Scientist: The target is a cyclase from Oceanospirillum, or possibly one domain of it: MAMFVVNHKVNDFSTWKLVYDAHQATRNKFGIHDHFVIQSENDPNDVTIIGEGTEQHLRAFLASDELLNAMHSAGVIGEPKVIVGEDCL

The starting minibinder is: MEKEEREIAIRILLFLIQALKNNPDIDRDQVLILFRVVAAAMIRYRGKDEYEERLERAKKALEESDDYREDMIDFILDLVAELRKEAS

The predicted pose of the binder on its target:
Amino acid sequence: MAMFVVNHKVNDFSTWKLVYDAHQATRNKFGIHDHFVIQSENDPNDVTIIGEGTEQHLRAFLASDELLNAMHSAGVIGEPKVIVGEDCL
Amino acid sequence: MEKEEREIAIRILLFLIQALKNNPDIDRDQVLILFRVVAAAMIRYRGKDEYEERLERAKKALEESDDYREDMIDFILDLVAELRKEAS
């Protein structure tokens, strides 16, 4: 199992959140489970997501056309910042 | 009741320590992004009032410290130690 943190800005949080929630079935297909969705105190459109999945599924998901299309539809601006790591200890 | 949130918080905190140790090129902006995750995990576990002042002090220290990666790791280790004492 691996955990990930993704940070990106969006055009509008409310619109992004609707698309994000609608995308849950696709995330479940890739074995991705989110823990938190966090808005920055200084910018409500600066969004951070933490979740988990297998390392193999995370790499496939992050490279997928499904994610690319979902980010476009949700109004994600620019390139996401992504940190992936093991959760074993 | 809070047992599940404690376990999730511990798992997240341990992941962040490993990410910081394994990625030496993580810069201050990224450390501050990861700090948002620390804060969210602790607030969900114990609520905002319990940790608010402590989290704010730690954030300000990270914004100013030359050793922000090490200081972040030390802060997280203290939180893990506290959570593990509550679990035992």

Colleague: All structures and binding effects here are predicted by computation, not measured in a laboratory.

Scientist: How does the mutant I8L+R11K+I33L compare with the starting template?

Colleague: It comes out behind in the prediction. On the binder's first helix, L8 packs against target H35, which I8 only grazes, and K11 keeps the arginine's contact with target M3 and salt bridges to E52 and D87. On the second helix, L33 adds target V5 and T48 to N7. But binder F15 loses target I50, and binder A41 loses target F36. Those losses may outweigh the gains, though no single substitution can be blamed.

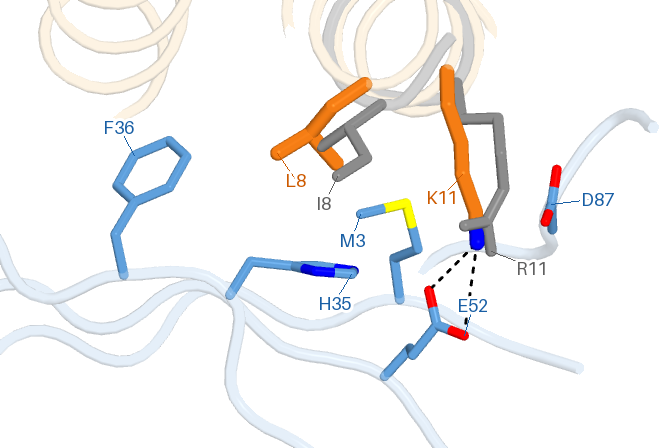
R11K and I8L near target M3, H35, E52 and D87, with old side chains gray, new ones orange and target residues blue. Throughout, dashed lines are the polar contacts of just the one model drawn; the text counts only contacts that most of the models share.

Scientist: What about F15N+I33F+R36F?

Colleague: The calculation strongly disfavors it and cannot place the binder reliably. In the template, F15 on the first helix lies against target strand residues M3, F4, V5, I50 and G85, a largely nonpolar patch ill suited to asparagine. The mutant also puts a ring where binder I33 meets target N7, and removes the charge that pairs binder R36 with target D46. Any of these could contribute.

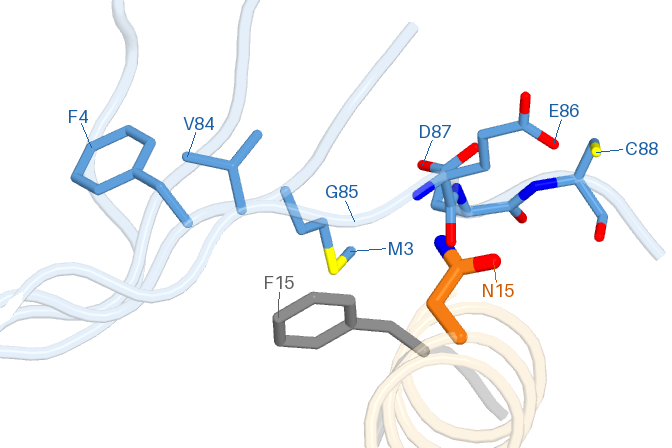
F15N overlaid on the template's pose, near target M3, F4 and G85.

Scientist: And I33V?

Colleague: Predicted affinity is essentially unchanged. Valine packs against target N7 as isoleucine does, so the extra carbon seems dispensable. The template keeps I33.

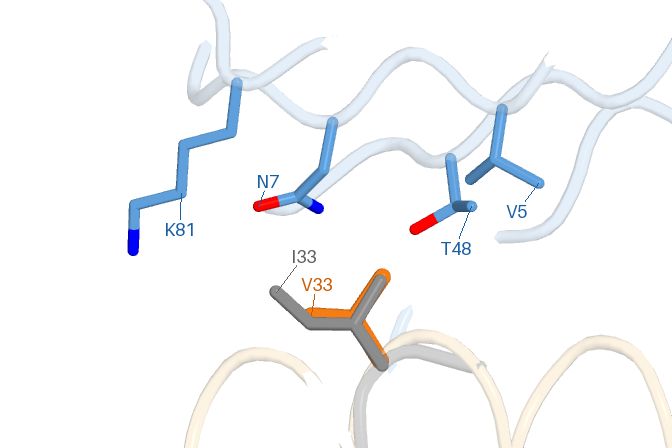
I33V near target V5, N7, T48 and K81.

Scientist: How does L34F+R36N+A41L fare?

Colleague: It ranks lower. All three sit on the second helix. F34 keeps the leucine's contact with target I83 but loses V5. N36 gives up the salt bridge to target D46 and merely brushes I38 and S40, while L41 meets target F36 as alanine does. Binder R11, F15 and V37 also lose contacts with target M3, I50 and V5, respectively. Perhaps the bulkier residues disturb how the helices sit.

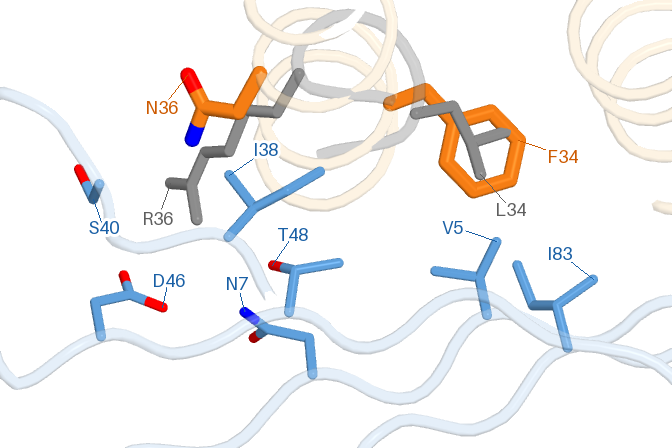
R36N and L34F near target V5, I38, S40, D46 and I83.

Scientist: What happens with R11K+F15Y+R44Y?

Colleague: It falls far behind in the prediction, with no dependable binding arrangement. Y15 may push a hydroxyl into the phenylalanine's nonpolar site. However, K11 also shortens the side chain serving target E52 and D87, and Y44 replaces an arginine resting on target F36, so the cause stays open.

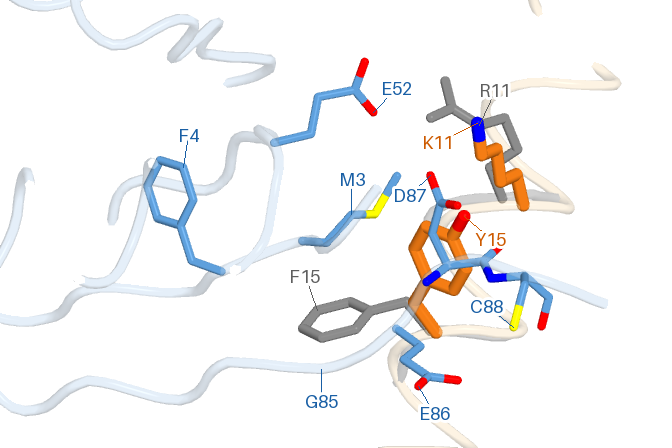
F15Y and R11K overlaid on the template's pose, near target M3, F4, E52 and D87.

Scientist: What does L14M do?

Colleague: It ranks about level with the template. L14, on the first helix, packs against L89 at the target's tail, whereas methionine only skims target C88. The leucine's contact appears to add little, and the substitution is not kept.

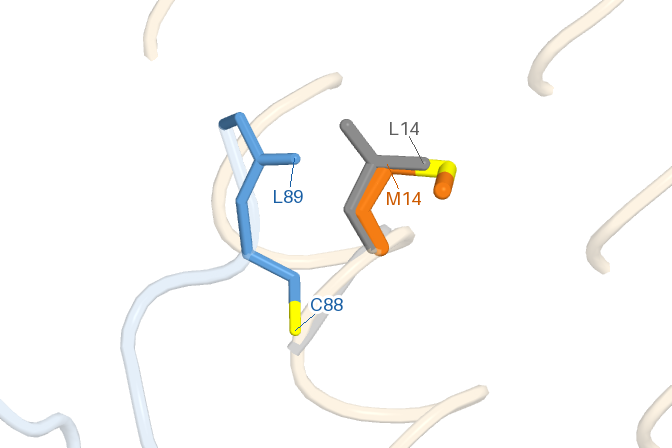
L14M beside target C88 and L89.

Scientist: And F15N by itself?

Colleague: Predicted affinity is much lower, and the binder's placement becomes uncertain. This substitution alone is enough for a large loss. A small polar amide probably cannot replace the ring's broad cover over target M3, F4, V5, I50 and G85.

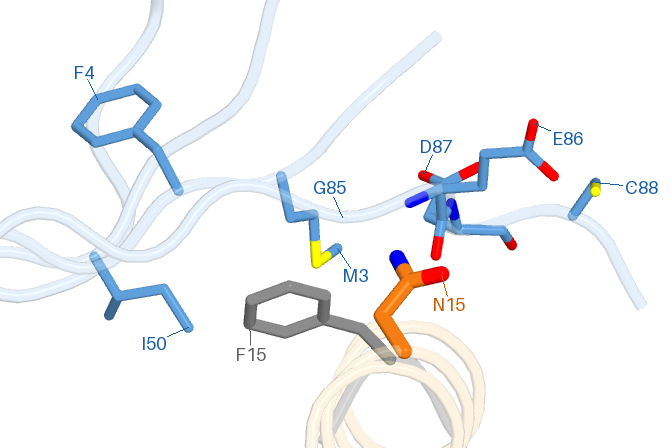
F15N overlaid on the template's pose, near target M3, F4, I50 and G85.

Scientist: How about I8L+F15M+R36Q?

Colleague: The calculation disfavors it. M15 is nonpolar but retains only target M3 from the ring's contacts. L8 packs on target H35, and Q36 trades the D46 salt bridge for a hydrogen bond to target T48. Binder I33 gains target K81, but binder R11 and I12 lose target M3, and binder A41 loses target F36. Thinner packing around position 15 is a plausible cause, though it is not isolated.

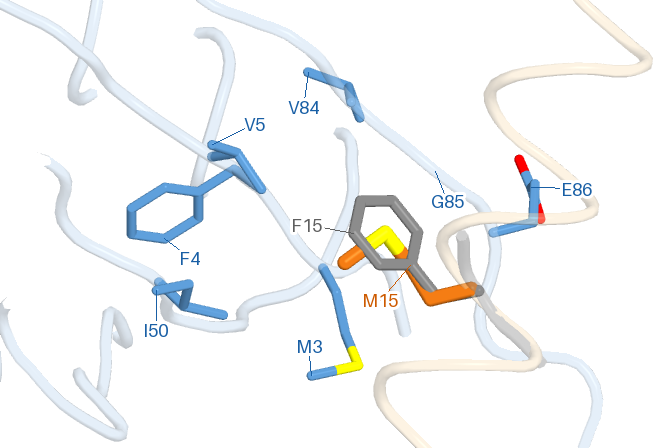
F15M near target M3, F4, V5, I50 and G85.

Scientist: Where does I33L alone land?

Colleague: It ranks far lower, without a trustworthy model of the complex. Isoleucine and valine both branch next to the backbone, and that shape may suit the spot by target N7 better. Yet the earlier triple mutant containing I33L loses less, and the contacts do not explain why.

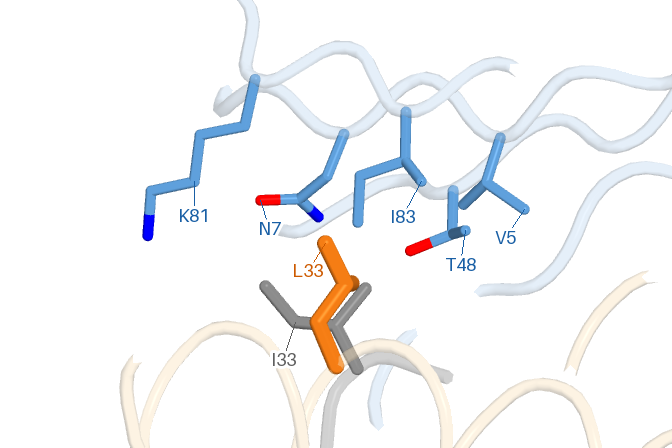
I33L near target V5, N7 and T48.

Scientist: What about A41E in the binder?

Colleague: It comes out well behind in the prediction, and no convincing placement emerges. The alanine sits against target F36. Glutamate brings a negative charge to that aromatic surface, where it would probably lose water without gaining a partner.

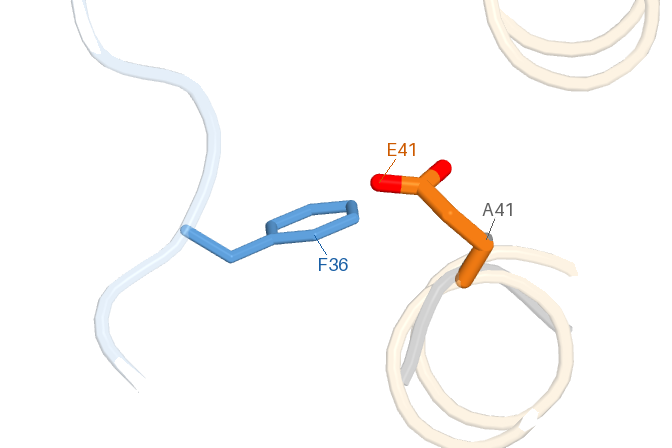
Binder A41E overlaid on the template's pose, beside target F36.

Scientist: And R11M+A19Q+V37I?

Colleague: This mutant is heavily disfavored by the calculation, which leaves its position unresolved. M11 cannot form the arginine's salt bridges to target E52 and D87. Q19 enlarges a first-helix alanine just within reach of target I83, and I37 adds bulk where the second helix's valine meets target V5 and I50. Lost charge pairing, crowding or both could be responsible.

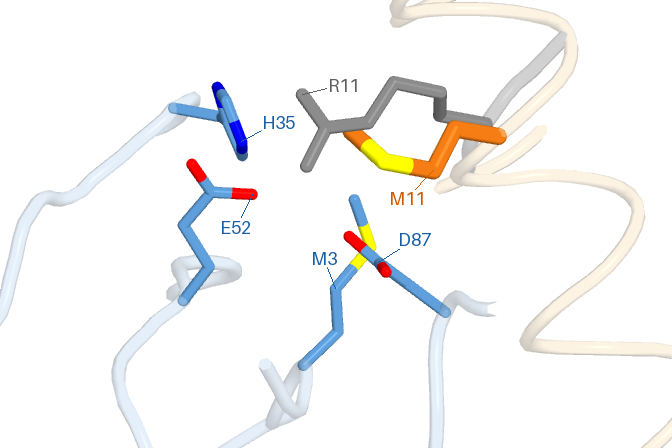
R11M overlaid on the template's pose, near target M3, E52 and D87.

Scientist: How does R11I+I12L+V37F do?

Colleague: Its predicted affinity is far lower, with no reliable fit to inspect. Position 11 again loses its charge. L12 reshapes a first-helix side chain nestled against target M3, F36 and I50, and F37 may be too large for the valine's place over target V5 and I50. Their effects cannot be separated.

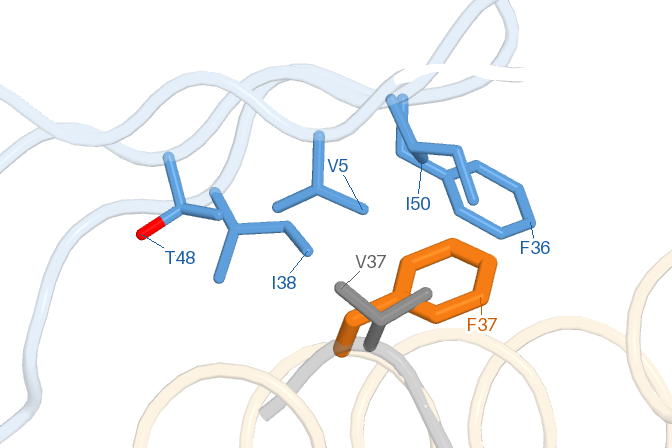
V37F overlaid on the template's pose, near target V5, F36 and I50.

Scientist: What is the result for L34H?

Colleague: It ranks much lower, and the modelled binding arrangement is unreliable. The leucine packs against target V5 and I83, both nonpolar strand residues. Histidine's rigid, polar ring likely matches them poorly in both shape and chemistry.

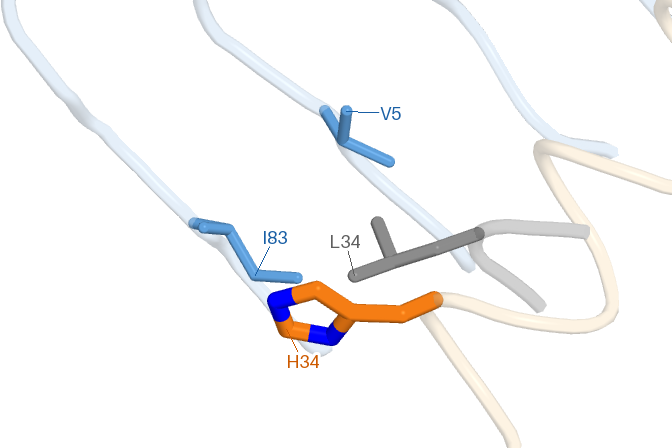
L34H beside target V5 and I83.

Scientist: And I12L+I33M+R36L?

Colleague: The prediction puts it far behind and gives no firm placement. L12 changes the branching against target M3, F36 and I50, M33 puts an unbranched chain by target N7, and L36 cannot pair with target D46. Keeping the first two nonpolar is not enough to preserve the fit in this combination, but which substitution matters is unknown.

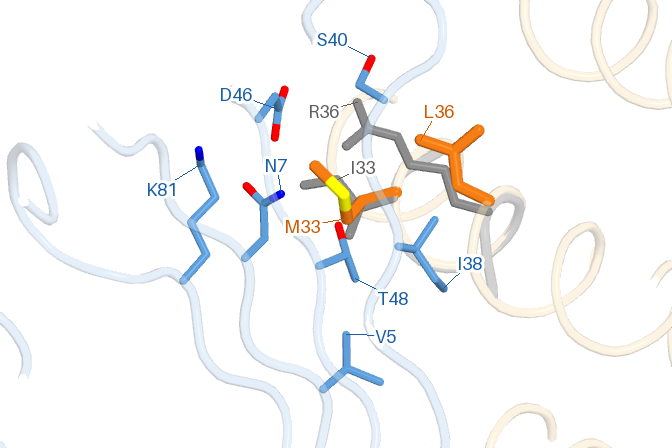
I33M and R36L overlaid on the template's pose, near target N7, D46 and T48.

Scientist: What does Q18A change?

Colleague: The ranking hardly moves. Q18, on the first helix, makes only glancing contact with target C88, and alanine makes no lasting contact, so there seems little to lose. The template stays as it is.

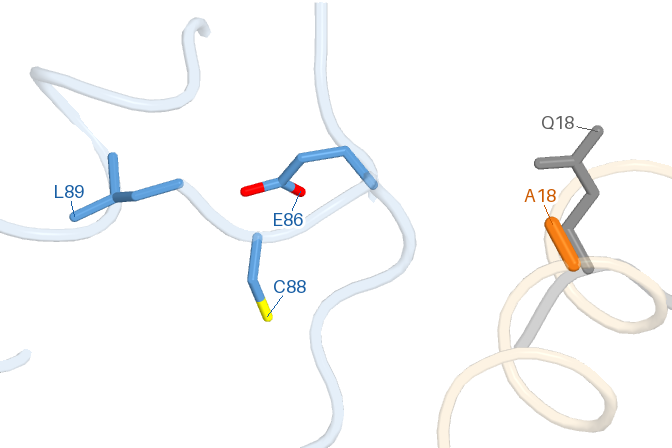
Q18A near target E86, C88 and L89.

Scientist: How about L14A?

Colleague: It comes out ahead in the prediction and becomes the template. Alanine packs against both target C88 and L89, where leucine meets only L89. Binder R11 gains packing on target D87, and binder F15 gains target V84 and D87. Since methionine here changes little, I infer that a small side chain lets the target's tail settle closer to the helix.

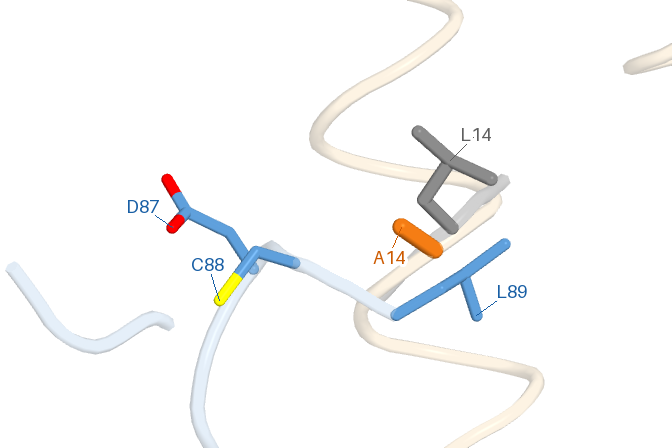
L14A near target D87, C88 and L89.

Scientist: On that template, what does Q18N+Q30D+R44S do?

Colleague: Predicted affinity is higher, so all three are carried forward. With A14 present, Q18 hydrogen-bonds to the backbone of target C88, and the shorter N18 bonds to the backbone of both E86 and C88. On the second helix, Q30 has no stable partner, whereas D30 packs against target K81 and forms a salt bridge with it. S44 loses the arginine's hydrogen bond to the backbone of target H35 but still touches F36, and binder I12 gains target H35. The new polar pairings may explain the gain, though the credit belongs to the set.

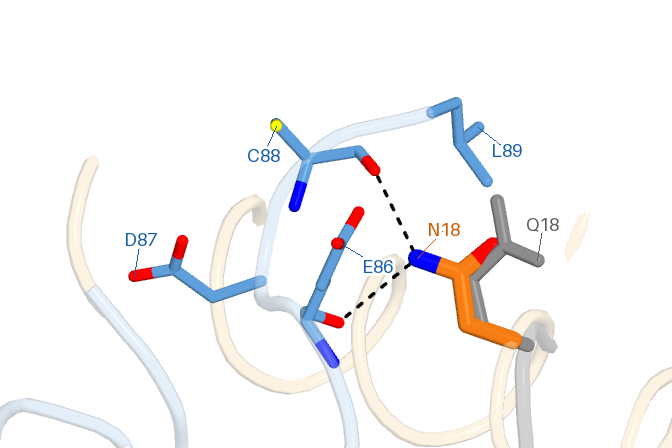
Q18N near target E86, D87, C88 and L89.

Scientist: And D25E+R36Q+R46K?

Colleague: It ties with the template, more or less, and is not kept. Binder positions 25, in a loop, and 46, on the second helix, have no persistent target contact before or after. Q36 exchanges the arginine's packing on target S40 and salt bridge to D46 for a hydrogen bond to T48. That salt bridge therefore looks replaceable, at least in this setting.

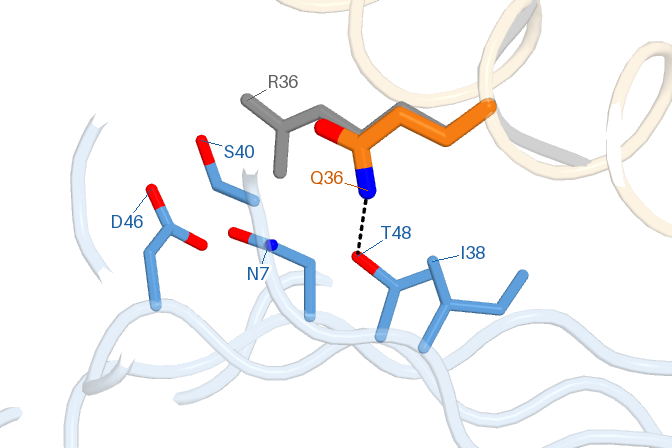
R36Q near target S40, D46 and T48.

Scientist: Which design is best overall?

Colleague: The one carrying L14A+Q18N+Q30D+R44S. It ranks far higher than the start, with a confidently predicted interface: MEKEEREIAIRILAFLINALKNNPDIDRDDVLILFRVVAAAMISYRGKDEYEERLERAKKALEESDDYREDMIDFILDLVAELRKEAS

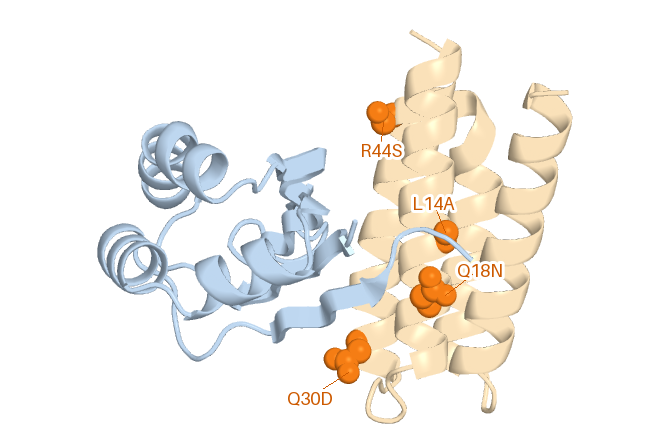
The final complex, with the target pale blue, the binder pale orange and side chains that differ from the start as orange spheres.

Scientist: So what does this target want from a binder?

Colleague: The predictions favor close nonpolar packing across its strands. Binder F15 covers the patch around target M3, V5 and I50, and L34 meets target V5 and I83. I12, V37 and A40 extend that surface across target I50, F36 and I38, though none is tested alone. Beside target N7, position 33 does equally well with isoleucine or valine.

Around that core, the calculation favors a small residue at binder position 14 against the target's tail. The best design keeps R11 paired with target E52 and D87, and gains as a set N18 for the tail's backbone, D30 for target K81 and a small S44 by target F36. Binder position 36 appears to accept arginine or glutamine.

The clearest things to avoid, each disfavored on its own, are asparagine at binder position 15, histidine at 34, glutamate at 41 and leucine at 33. Mutants that remove the charge at 11 or enlarge 37 also rank far lower, but those changes come together, so their separate costs remain uncertain.